# Designing an antibody Fv against UDP-N-acetylglucosamine kinase

The target is a bacterial UDP-N-acetylglucosamine kinase, possibly just one domain of it. The site is a β-strand together with nearby loops and helices.

Target sequence: MILLVSGATHTGKTVLAQKLIKQTSYSCLSIDLLKMGLIRSGTTELSVSDDGALRPFLWKIVKEIIKTAIENRQNLIVEGIYIPFDWQNDFSEDMLGQIKSYFIVMSKDYIENHFEDIKKFA

Starting Fv: VH: EVQLVQSGAEVKKPGASVKVSCKASGYTSTEDVLHWVRQAPGQGLEWIGGILLGDGQTIYRRKFQGRVTMTADTSTSTVYMELSSLRSEDTAVYYCARTGDDLKTYWGQGTLVTVSS VL: DVQVTQSPSSLSASVGDRVTITCRSSQSDPNNIVLNLPSWYLHKPGKAPQLLIYEGSKRASGVPDRFSGSGSGTDFTLTISSLQPEDFATYYCMQYGPQPLTFGQGTKVEIK

Computed backbone of the complex, before any changes:
């Protein structure tokens, strides 16, 4: 089972991911940590300000990590801002059955205080 | 802090196309979607579609698929919406809208598009 | 995809009345969930929508205390505690995200 957690900067997506880790005991991939690792290691010449170019670059890697996790029957939470609108097109129907996606337009404070209400709609 | 300034009113004949612009100022993020919304006379607000500012990804309401094209020019922070094969029922005020960092939605001033013979 | 149902579609009220408008949201894809709270807008012909409430219950800057938003989950309410002459307008609930921006059908608040 893969849980995708996306949302705008300053939303509660990281807070939701932390609560999901506690609830599920799944491992978590932060796309921001992957980004910083690739930039600081010199693996890419892209910079933190190249968000438009960063999305296709990072998603190219992240989608294959997701497919590998599904094939290995591993559970994973994937969190970040670099998940494209059409992410579903990169996966077969069988793989889509293993993925649940959350897009967050809620503040950190709201998620902290209303997680039980949020779970009702998951 | 996001300000959206739209292009001026347009008068078009049936069958023509219209291209409306929306220029953003202030802080912008590649994760933000700029939406287009219209209101025809006597009608409610109707979402047309949206474009992701970073890489130009688009999503259109099915009703408009095939007649609408949205593009972004990141060098000028301007988004365009082109609606083709215009009909009289396309007469409306067209708005661009964007959620800013404060989770508030910011609106352009609106652009009146009139389609008449 | 999120669908938003607003009620009532119209109401008649007098200055000083308490007005309540409800907004219900739903998810059409159980595996692709948008977690959003409604915003509430006041809209008058010829003007851009005016933000009243965002994130379900937060009052926008300059919006009078008579406007309040409440609710959780799928059921949300805009309350006008004492209707004023400038409050006769159409009110929309709206949900925003990378999925379709979705509006309720609107509630026209008319003078009785």
């Amino acid at each position: 089972m893969i849980l995708l957690v996306s949302g705008a900067t300053h939303t509660g997506k990281t807070v939701l991911a932390q609560k999901l880790i506690k609830q599920t005991s799944y491992s978590c991939l932060s796309i921001d940590l992957l980004k910083m690792g690739l930039i600081r290691s010199g693996t890419t010449e892209l910079s933190v300000s190249d968000d438009g170019a960063l999305r296709p670059f990072l998603w190219k890697i992240v989608k294959e990590i997701i497919k590998t996790a599904i094939e290995n029957r591993q559970n994973l939470i994937v969190e970040g801002i670099y998940i494209p609108f059409d992410w579903q097109n990169d996966f077969s129907e069988d793989m889509l059955g293993q993925i649940k996606s959350y897009f967050i337009v809620m503040s950190k404070d709201y998620i902290e205080n209303h997680f039980e209400d949020i779970k009702k709609f998951a | 802090e996001v300000q959206l300034v739209q292009s001026g009113a347009e008068v078009k004949k049936p069958g023509a196309s219209v291209k409306v612009s929306c220029k953003a100022s202030g802080y912008t993020s590649t994760e933000d979607v700029l939406h287009w919304v219209r209101q025809a006379p006597g009608q409610g607000l109707e979402w047309i579609g949206g474009i992701l500012l970073g890489d130009g990804q688009t999503i259109y309401r099915r009703k408009f698929q095939g007649r609408v094209t949205m593009t972004a020019d990141t060098s000028t922070s301007t988004v365009y919406m082109e609606l083709s094969s215009l009909r009289s029922e396309d007469t409306a005020v067209y708005y661009c809208a964007r959620t800013g960092d404060d989770l508030k939605t910011y609106w352009g001033q609106g652009t009146l598009v009139t389609v008449s013979s | 995809d999120v669908q938003v149902t607003q009620s009532p579609s119209s109401l008649s009220a007098s200055v000083g009345d308490r007005v309540t408008i409800t907004c219900r949201s739903s998810q059409s894809d159980p595996n692709n969930i948008v977690l959003n709270l409604p915003s509430w807008y006041l809209h008058k012909p010829g003007k851009a929508p005016q933000l009243l409430i965002y994130e379900g219950s937060k009052r926008a800057s300059g919006v009078p205390d008579r406007f309040s938003g409440s609710g959780s989950g799928t059921d949300f309410t805009l309350t006008i505690s004492s209707l004023q002459p400038e409050d006769f307008a159409t009110y929309y609930c709206m949900q925003y995200g990378p999925q379709p921006l979705t509006f309720g059908q609107g509630t026209k608040v008319e003078i009785k």

All structures here are computed, and each substitution's effect is judged from a predicted interface, not from measurement. Residues are numbered sequentially along each chain, not by an antibody scheme.

At the start, light-chain Asn31, Ile33 and Leu35 in CDR-L1 form backbone hydrogen bonds with target Ser101, Phe103 and Val105. Heavy-chain CDR-H2 meets target Arg55, Pro84 and Phe85. Each mutant is built on and compared with the baseline, the best design so far.

## Heavy-chain L52Y

L52Y in CDR-H2 leaves computed binding about the same. Leucine rests against target Phe85, and tyrosine keeps that contact while also reaching target Arg55. The added contact brings no clear benefit, so leucine stays.

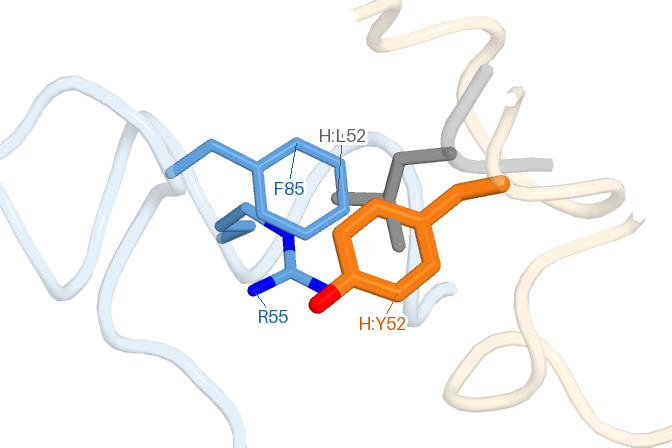
Heavy-chain L52Y beside target Arg55 and Phe85, with the old side chain gray, the new one orange and target residues blue. These views use one predicted model apiece and draw its polar contacts as dashes; only those that persist from model to model count as bonds in the text.

## Light-chain E55T

E55T in CDR-L2 gives a poorer predicted binder and is dropped. Glutamate hydrogen-bonds to both the backbone and side chain of target Ser107. Shorter, uncharged threonine probably cannot do the same, though the mutant's placement is too uncertain to show this.

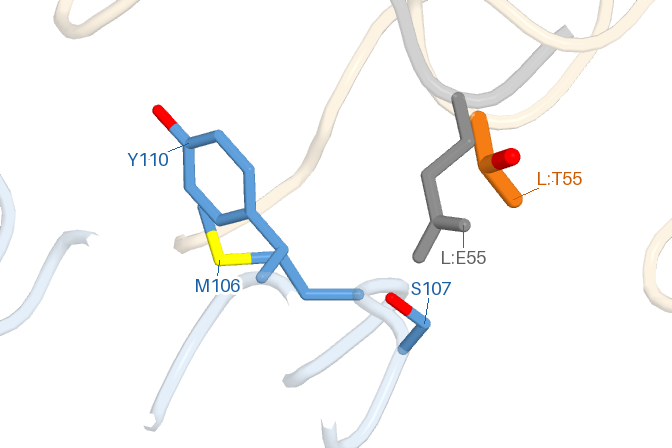
Light-chain E55T with target Met106, Ser107 and Tyr110.

## Light-chain N32E

With N32E in CDR-L1, computed binding is essentially unchanged. Asparagine only grazes target Trp87, Gln88 and Ser101, whereas glutamate lies against Ser101. Nearby, light-chain Asp29 gains a hydrogen bond to target Gln88, and light-chain Asn31 to the backbone of target Leu96. These contacts yield no evident advantage, and the baseline stands.

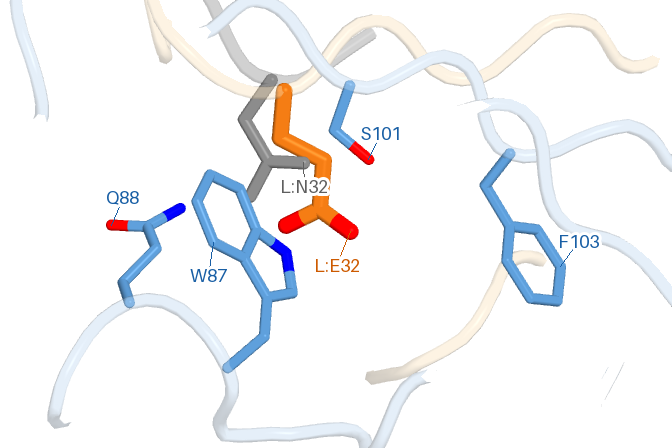
Light-chain N32E with target Trp87, Gln88, Ser101 and Phe103.

## Heavy-chain Q57W + light-chain N32H

Computed binding goes down with Q57W + N32H, and neither is kept. Heavy-chain Gln57 in CDR-H2 lies over target Pro84 and Phe85 and hydrogen-bonds to the Phe85 backbone, while light-chain Asn32 is peripheral. Bulky tryptophan may disrupt that bond, but the mutant has no reliable modelled position and the substitutions cannot be separated.

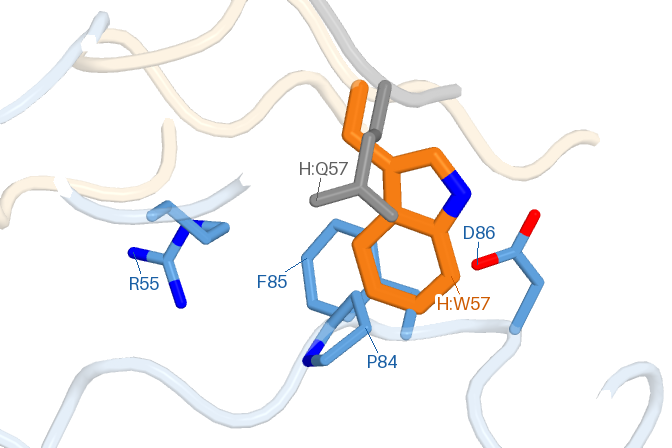
Heavy-chain Q57W, laid onto the baseline's pose, with target Arg55, Pro84, Phe85 and Asp86.

## Heavy-chain Q57L + light-chain G97L

The Q57L + G97L mutant is a poorer predicted binder and is set aside. Leucine's side chain cannot replace the hydrogen bond from heavy-chain Gln57 to the target backbone. In CDR-L3, light-chain Gly97 brushes target Phe103 and Val105, and a leucine there might crowd the loop. Either could be responsible, since this complex cannot be modelled with confidence.

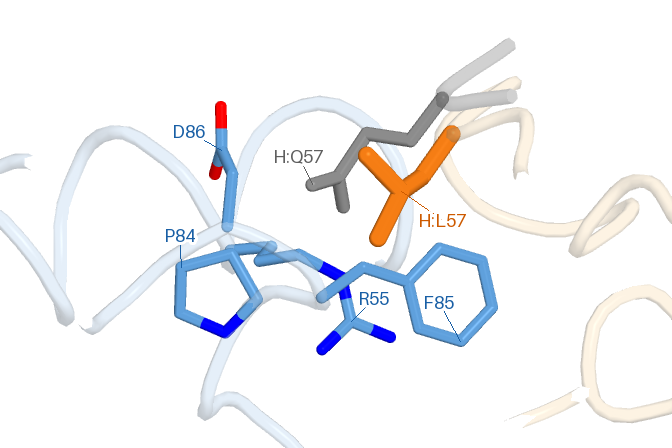
Heavy-chain Q57L, laid onto the baseline's pose, with target Arg55, Pro84, Phe85 and Asp86.

## Heavy-chain L52R

L52R gives a better predicted binder and becomes the baseline. Arginine keeps leucine's contact with target Phe85 and also lies against target Arg55, despite their like charges. Heavy-chain Glu31 gains a salt bridge to target Arg55, and heavy-chain Gln57 a hydrogen bond to target Asp86. Because tyrosine touches the same residues without benefit, these neighboring polar contacts may explain the gain.

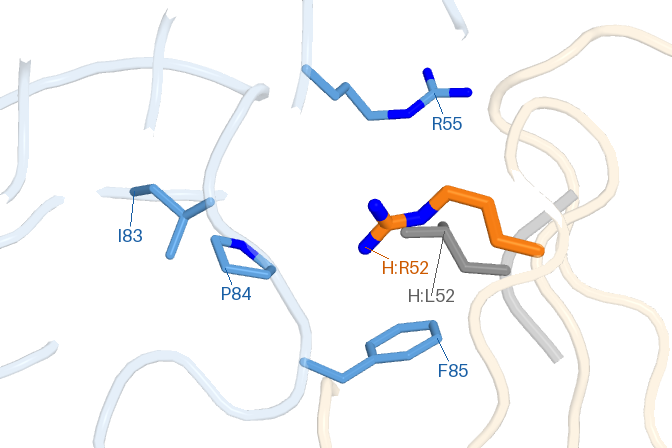
Heavy-chain L52R with target Arg55, Ile83, Pro84 and Phe85.

## Light-chain N32Q

N32Q makes little difference to computed binding and is not kept. In this baseline, light-chain Asn32 hydrogen-bonds to target Gln88. Glutamine instead rests against target Ser101 while light-chain Asp29 bonds to Gln88, plausibly an even trade. Heavy-chain Leu103 also loses contact with target Val105.

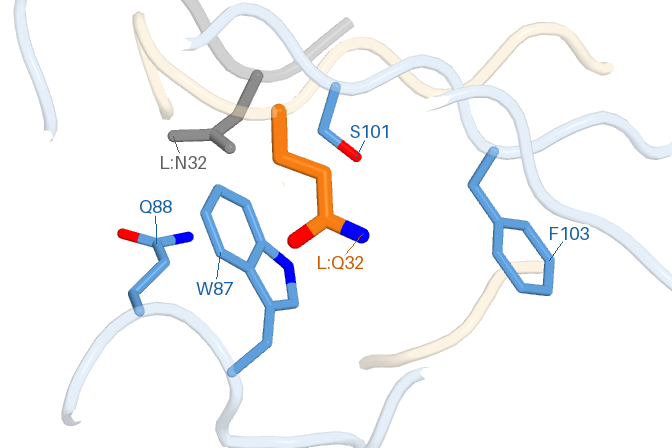
Light-chain N32Q with target Trp87, Gln88, Ser101 and Phe103.

## Light-chain P30S

Computed binding holds steady with P30S in CDR-L1. Proline and serine both merely skim target Lys100, and the rigid ring seems dispensable here. Heavy-chain Leu103 again parts from target Val105. The baseline keeps proline.

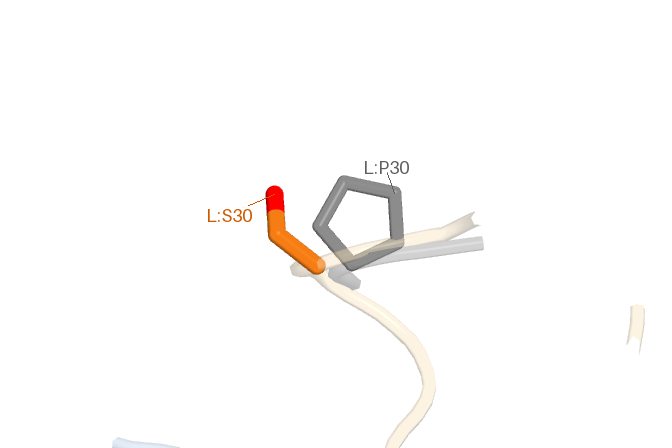
Light-chain P30S, with no target residue close enough to be drawn.

## Heavy-chain Q57E + light-chain N32V

Computed binding goes up with Q57E + N32V, and both carry forward. Heavy-chain Glu57 preserves glutamine's contacts with target Pro84 and Phe85, including the backbone hydrogen bond. It adds a salt bridge to target Arg55, although target Asp86 changes from a hydrogen-bond partner to a nearby like charge.

Light-chain Val32 gives up the bond to target Gln88 and makes little contact, and heavy-chain Leu103 leaves target Val105. The salt bridge is a plausible source of the gain, but neither substitution is tested alone.

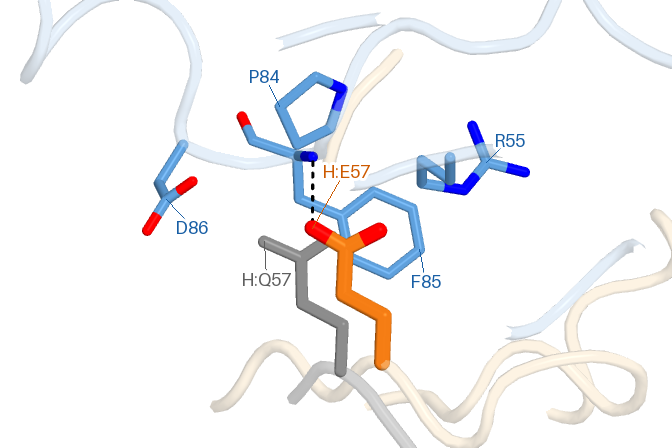
Heavy-chain Q57E with target Arg55, Pro84, Phe85 and Asp86.

## Heavy-chain T30K

T30K in CDR-H1 is neither a better nor a poorer predicted binder. Threonine touches and hydrogen-bonds to target Asp51. Lysine retains only the touch, forming no salt bridge despite its complementary charge. Threonine stays.

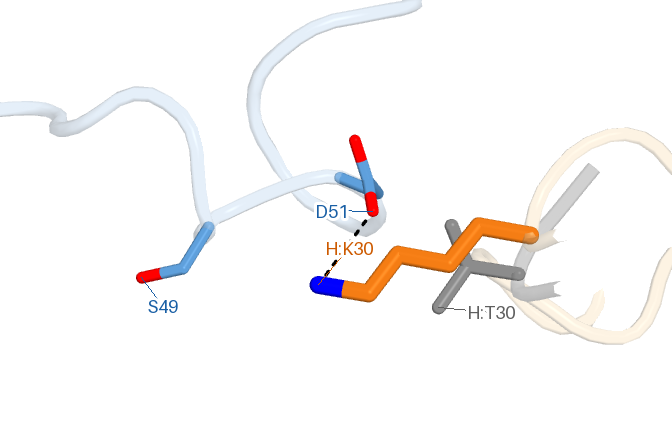
Heavy-chain T30K with target Ser49 and Asp51.

## Light-chain N36S + Y96R

N36S + Y96R, in CDR-L1 and CDR-L3, produces a better predicted binder and a new baseline. Both positions contact target Val105 before and after. Heavy-chain Asp101 gains contact with target Thr9, while heavy-chain Glu57 loses its salt bridge to target Arg55. These contacts do not explain the gain or show which substitution matters.

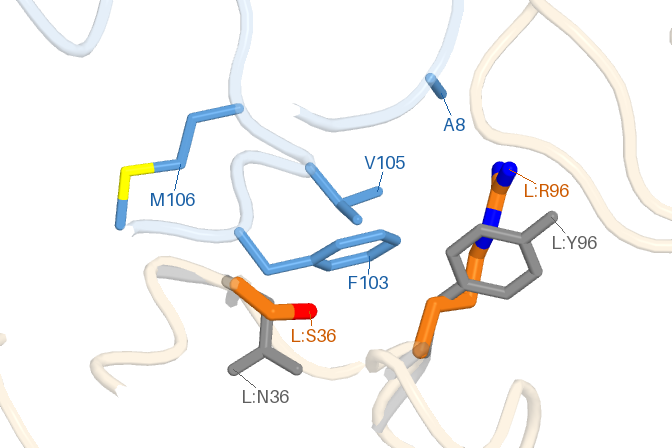
Light-chain N36S + Y96R with target Ala8, Phe103, Val105 and Met106.

## Light-chain L37P

With L37P in CDR-L1, computed binding goes up, and proline joins the baseline. Like leucine, it sits against target Met106 and Tyr110. Light-chain Glu55 regains its contact and hydrogen bond with target Ser107 and also meets target Tyr110. Proline may stiffen the loop in a shape that helps these neighboring contacts.

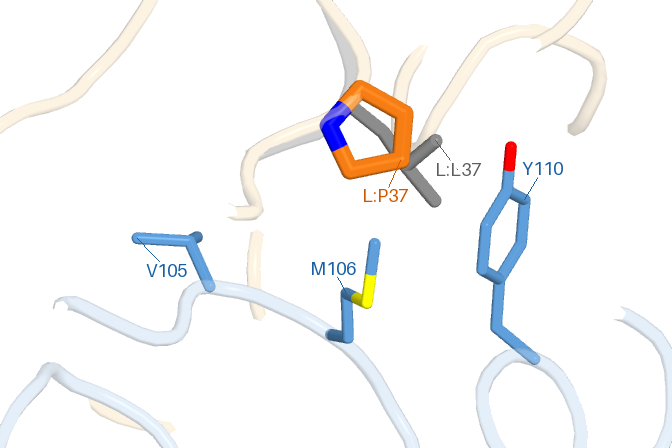
Light-chain L37P with target Val105, Met106 and Tyr110.

## Heavy-chain G54F + light-chain G97P

The G54F + G97P mutant is a far poorer predicted binder and is discarded. Heavy-chain Gly54 in CDR-H2 hardly reaches target Gly52, whereas phenylalanine contacts target Asp51, Ile81 and Tyr82. Light-chain position 97 stays at the fringe of target Phe103.

Heavy-chain Glu31 gains contact with target Thr9 but loses its salt bridge to target Arg55. Heavy-chain Val33 and Arg52 lose contact with target Phe85 and Arg55, respectively. The large ring may displace the heavy-chain loops, or proline may distort CDR-L3.

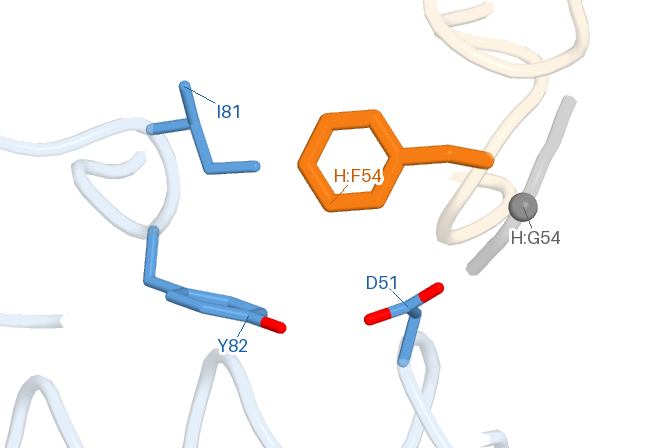
Heavy-chain G54F with target Asp51, Ile81 and Tyr82.

## Heavy-chain D101E

D101E in CDR-H3 leaves computed binding level, so aspartate stays. The longer acid trades contact with target Thr9 for target His10, and heavy-chain Leu103 moves off target Ser107. Extra reach appears to offer nothing here.

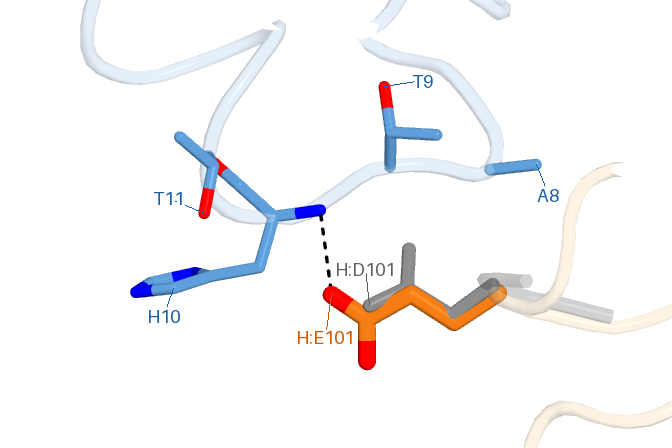
Heavy-chain D101E with target Ala8, Thr9, His10 and Thr11.

## The resulting design

The best design combines heavy-chain L52R + Q57E with light-chain N32V + N36S + L37P + Y96R. It is a far better predicted binder than the start. Its interface is confidently modelled and again includes the salt bridge from heavy-chain Glu57 to target Arg55.

Final Fv: VH: EVQLVQSGAEVKKPGASVKVSCKASGYTSTEDVLHWVRQAPGQGLEWIGGIRLGDGETIYRRKFQGRVTMTADTSTSTVYMELSSLRSEDTAVYYCARTGDDLKTYWGQGTLVTVSS VL: DVQVTQSPSSLSASVGDRVTITCRSSQSDPNVIVLSPPSWYLHKPGKAPQLLIYEGSKRASGVPDRFSGSGSGTDFTLTISSLQPEDFATYYCMQRGPQPLTFGQGTKVEIK

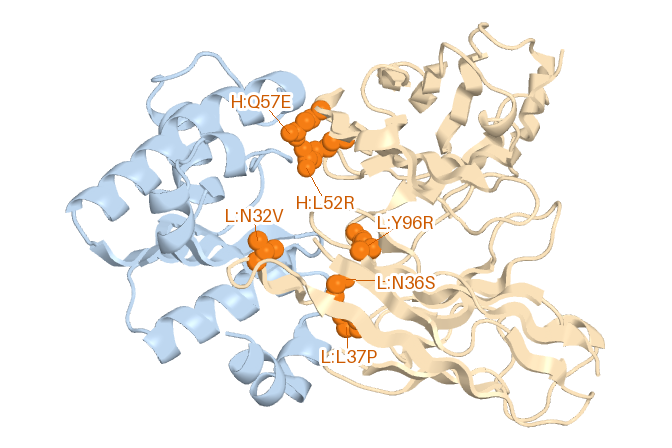
The whole final complex, with the target pale blue, the binder pale orange and side chains that differ from the start as orange spheres.

## What this target wants from a binder

The predictions favor a CDR-L1 that pairs with the target strand through the backbones of light-chain Asn31, Ile33 and Leu35, with the nonpolar side chains against target Tyr102, Ile104, Met106 and Phe121. These binder positions are not varied, so their role rests on modelled contacts alone. Alongside, the light chain does best with Pro37 against target Met106 and Tyr110, Glu55 accepting hydrogen bonds from target Ser107, and the Ser36 and Arg96 pair at target Val105.

On the heavy chain, the predictions favor acidic Glu31, Asp55 and Glu57 around target Arg55, with Arg52 against target Phe85. Heavy-chain position 57 appears to need a polar side chain that can bond to the target backbone.

The models disfavor threonine at light-chain 55. They also caution against hydrophobic residues at heavy-chain 57 and against replacing heavy-chain Gly54 or light-chain Gly97, though that evidence comes only from paired substitutions. The single changes tried at light-chain 30 and 32 and heavy-chain 30 and 101 offer no clear predicted gain.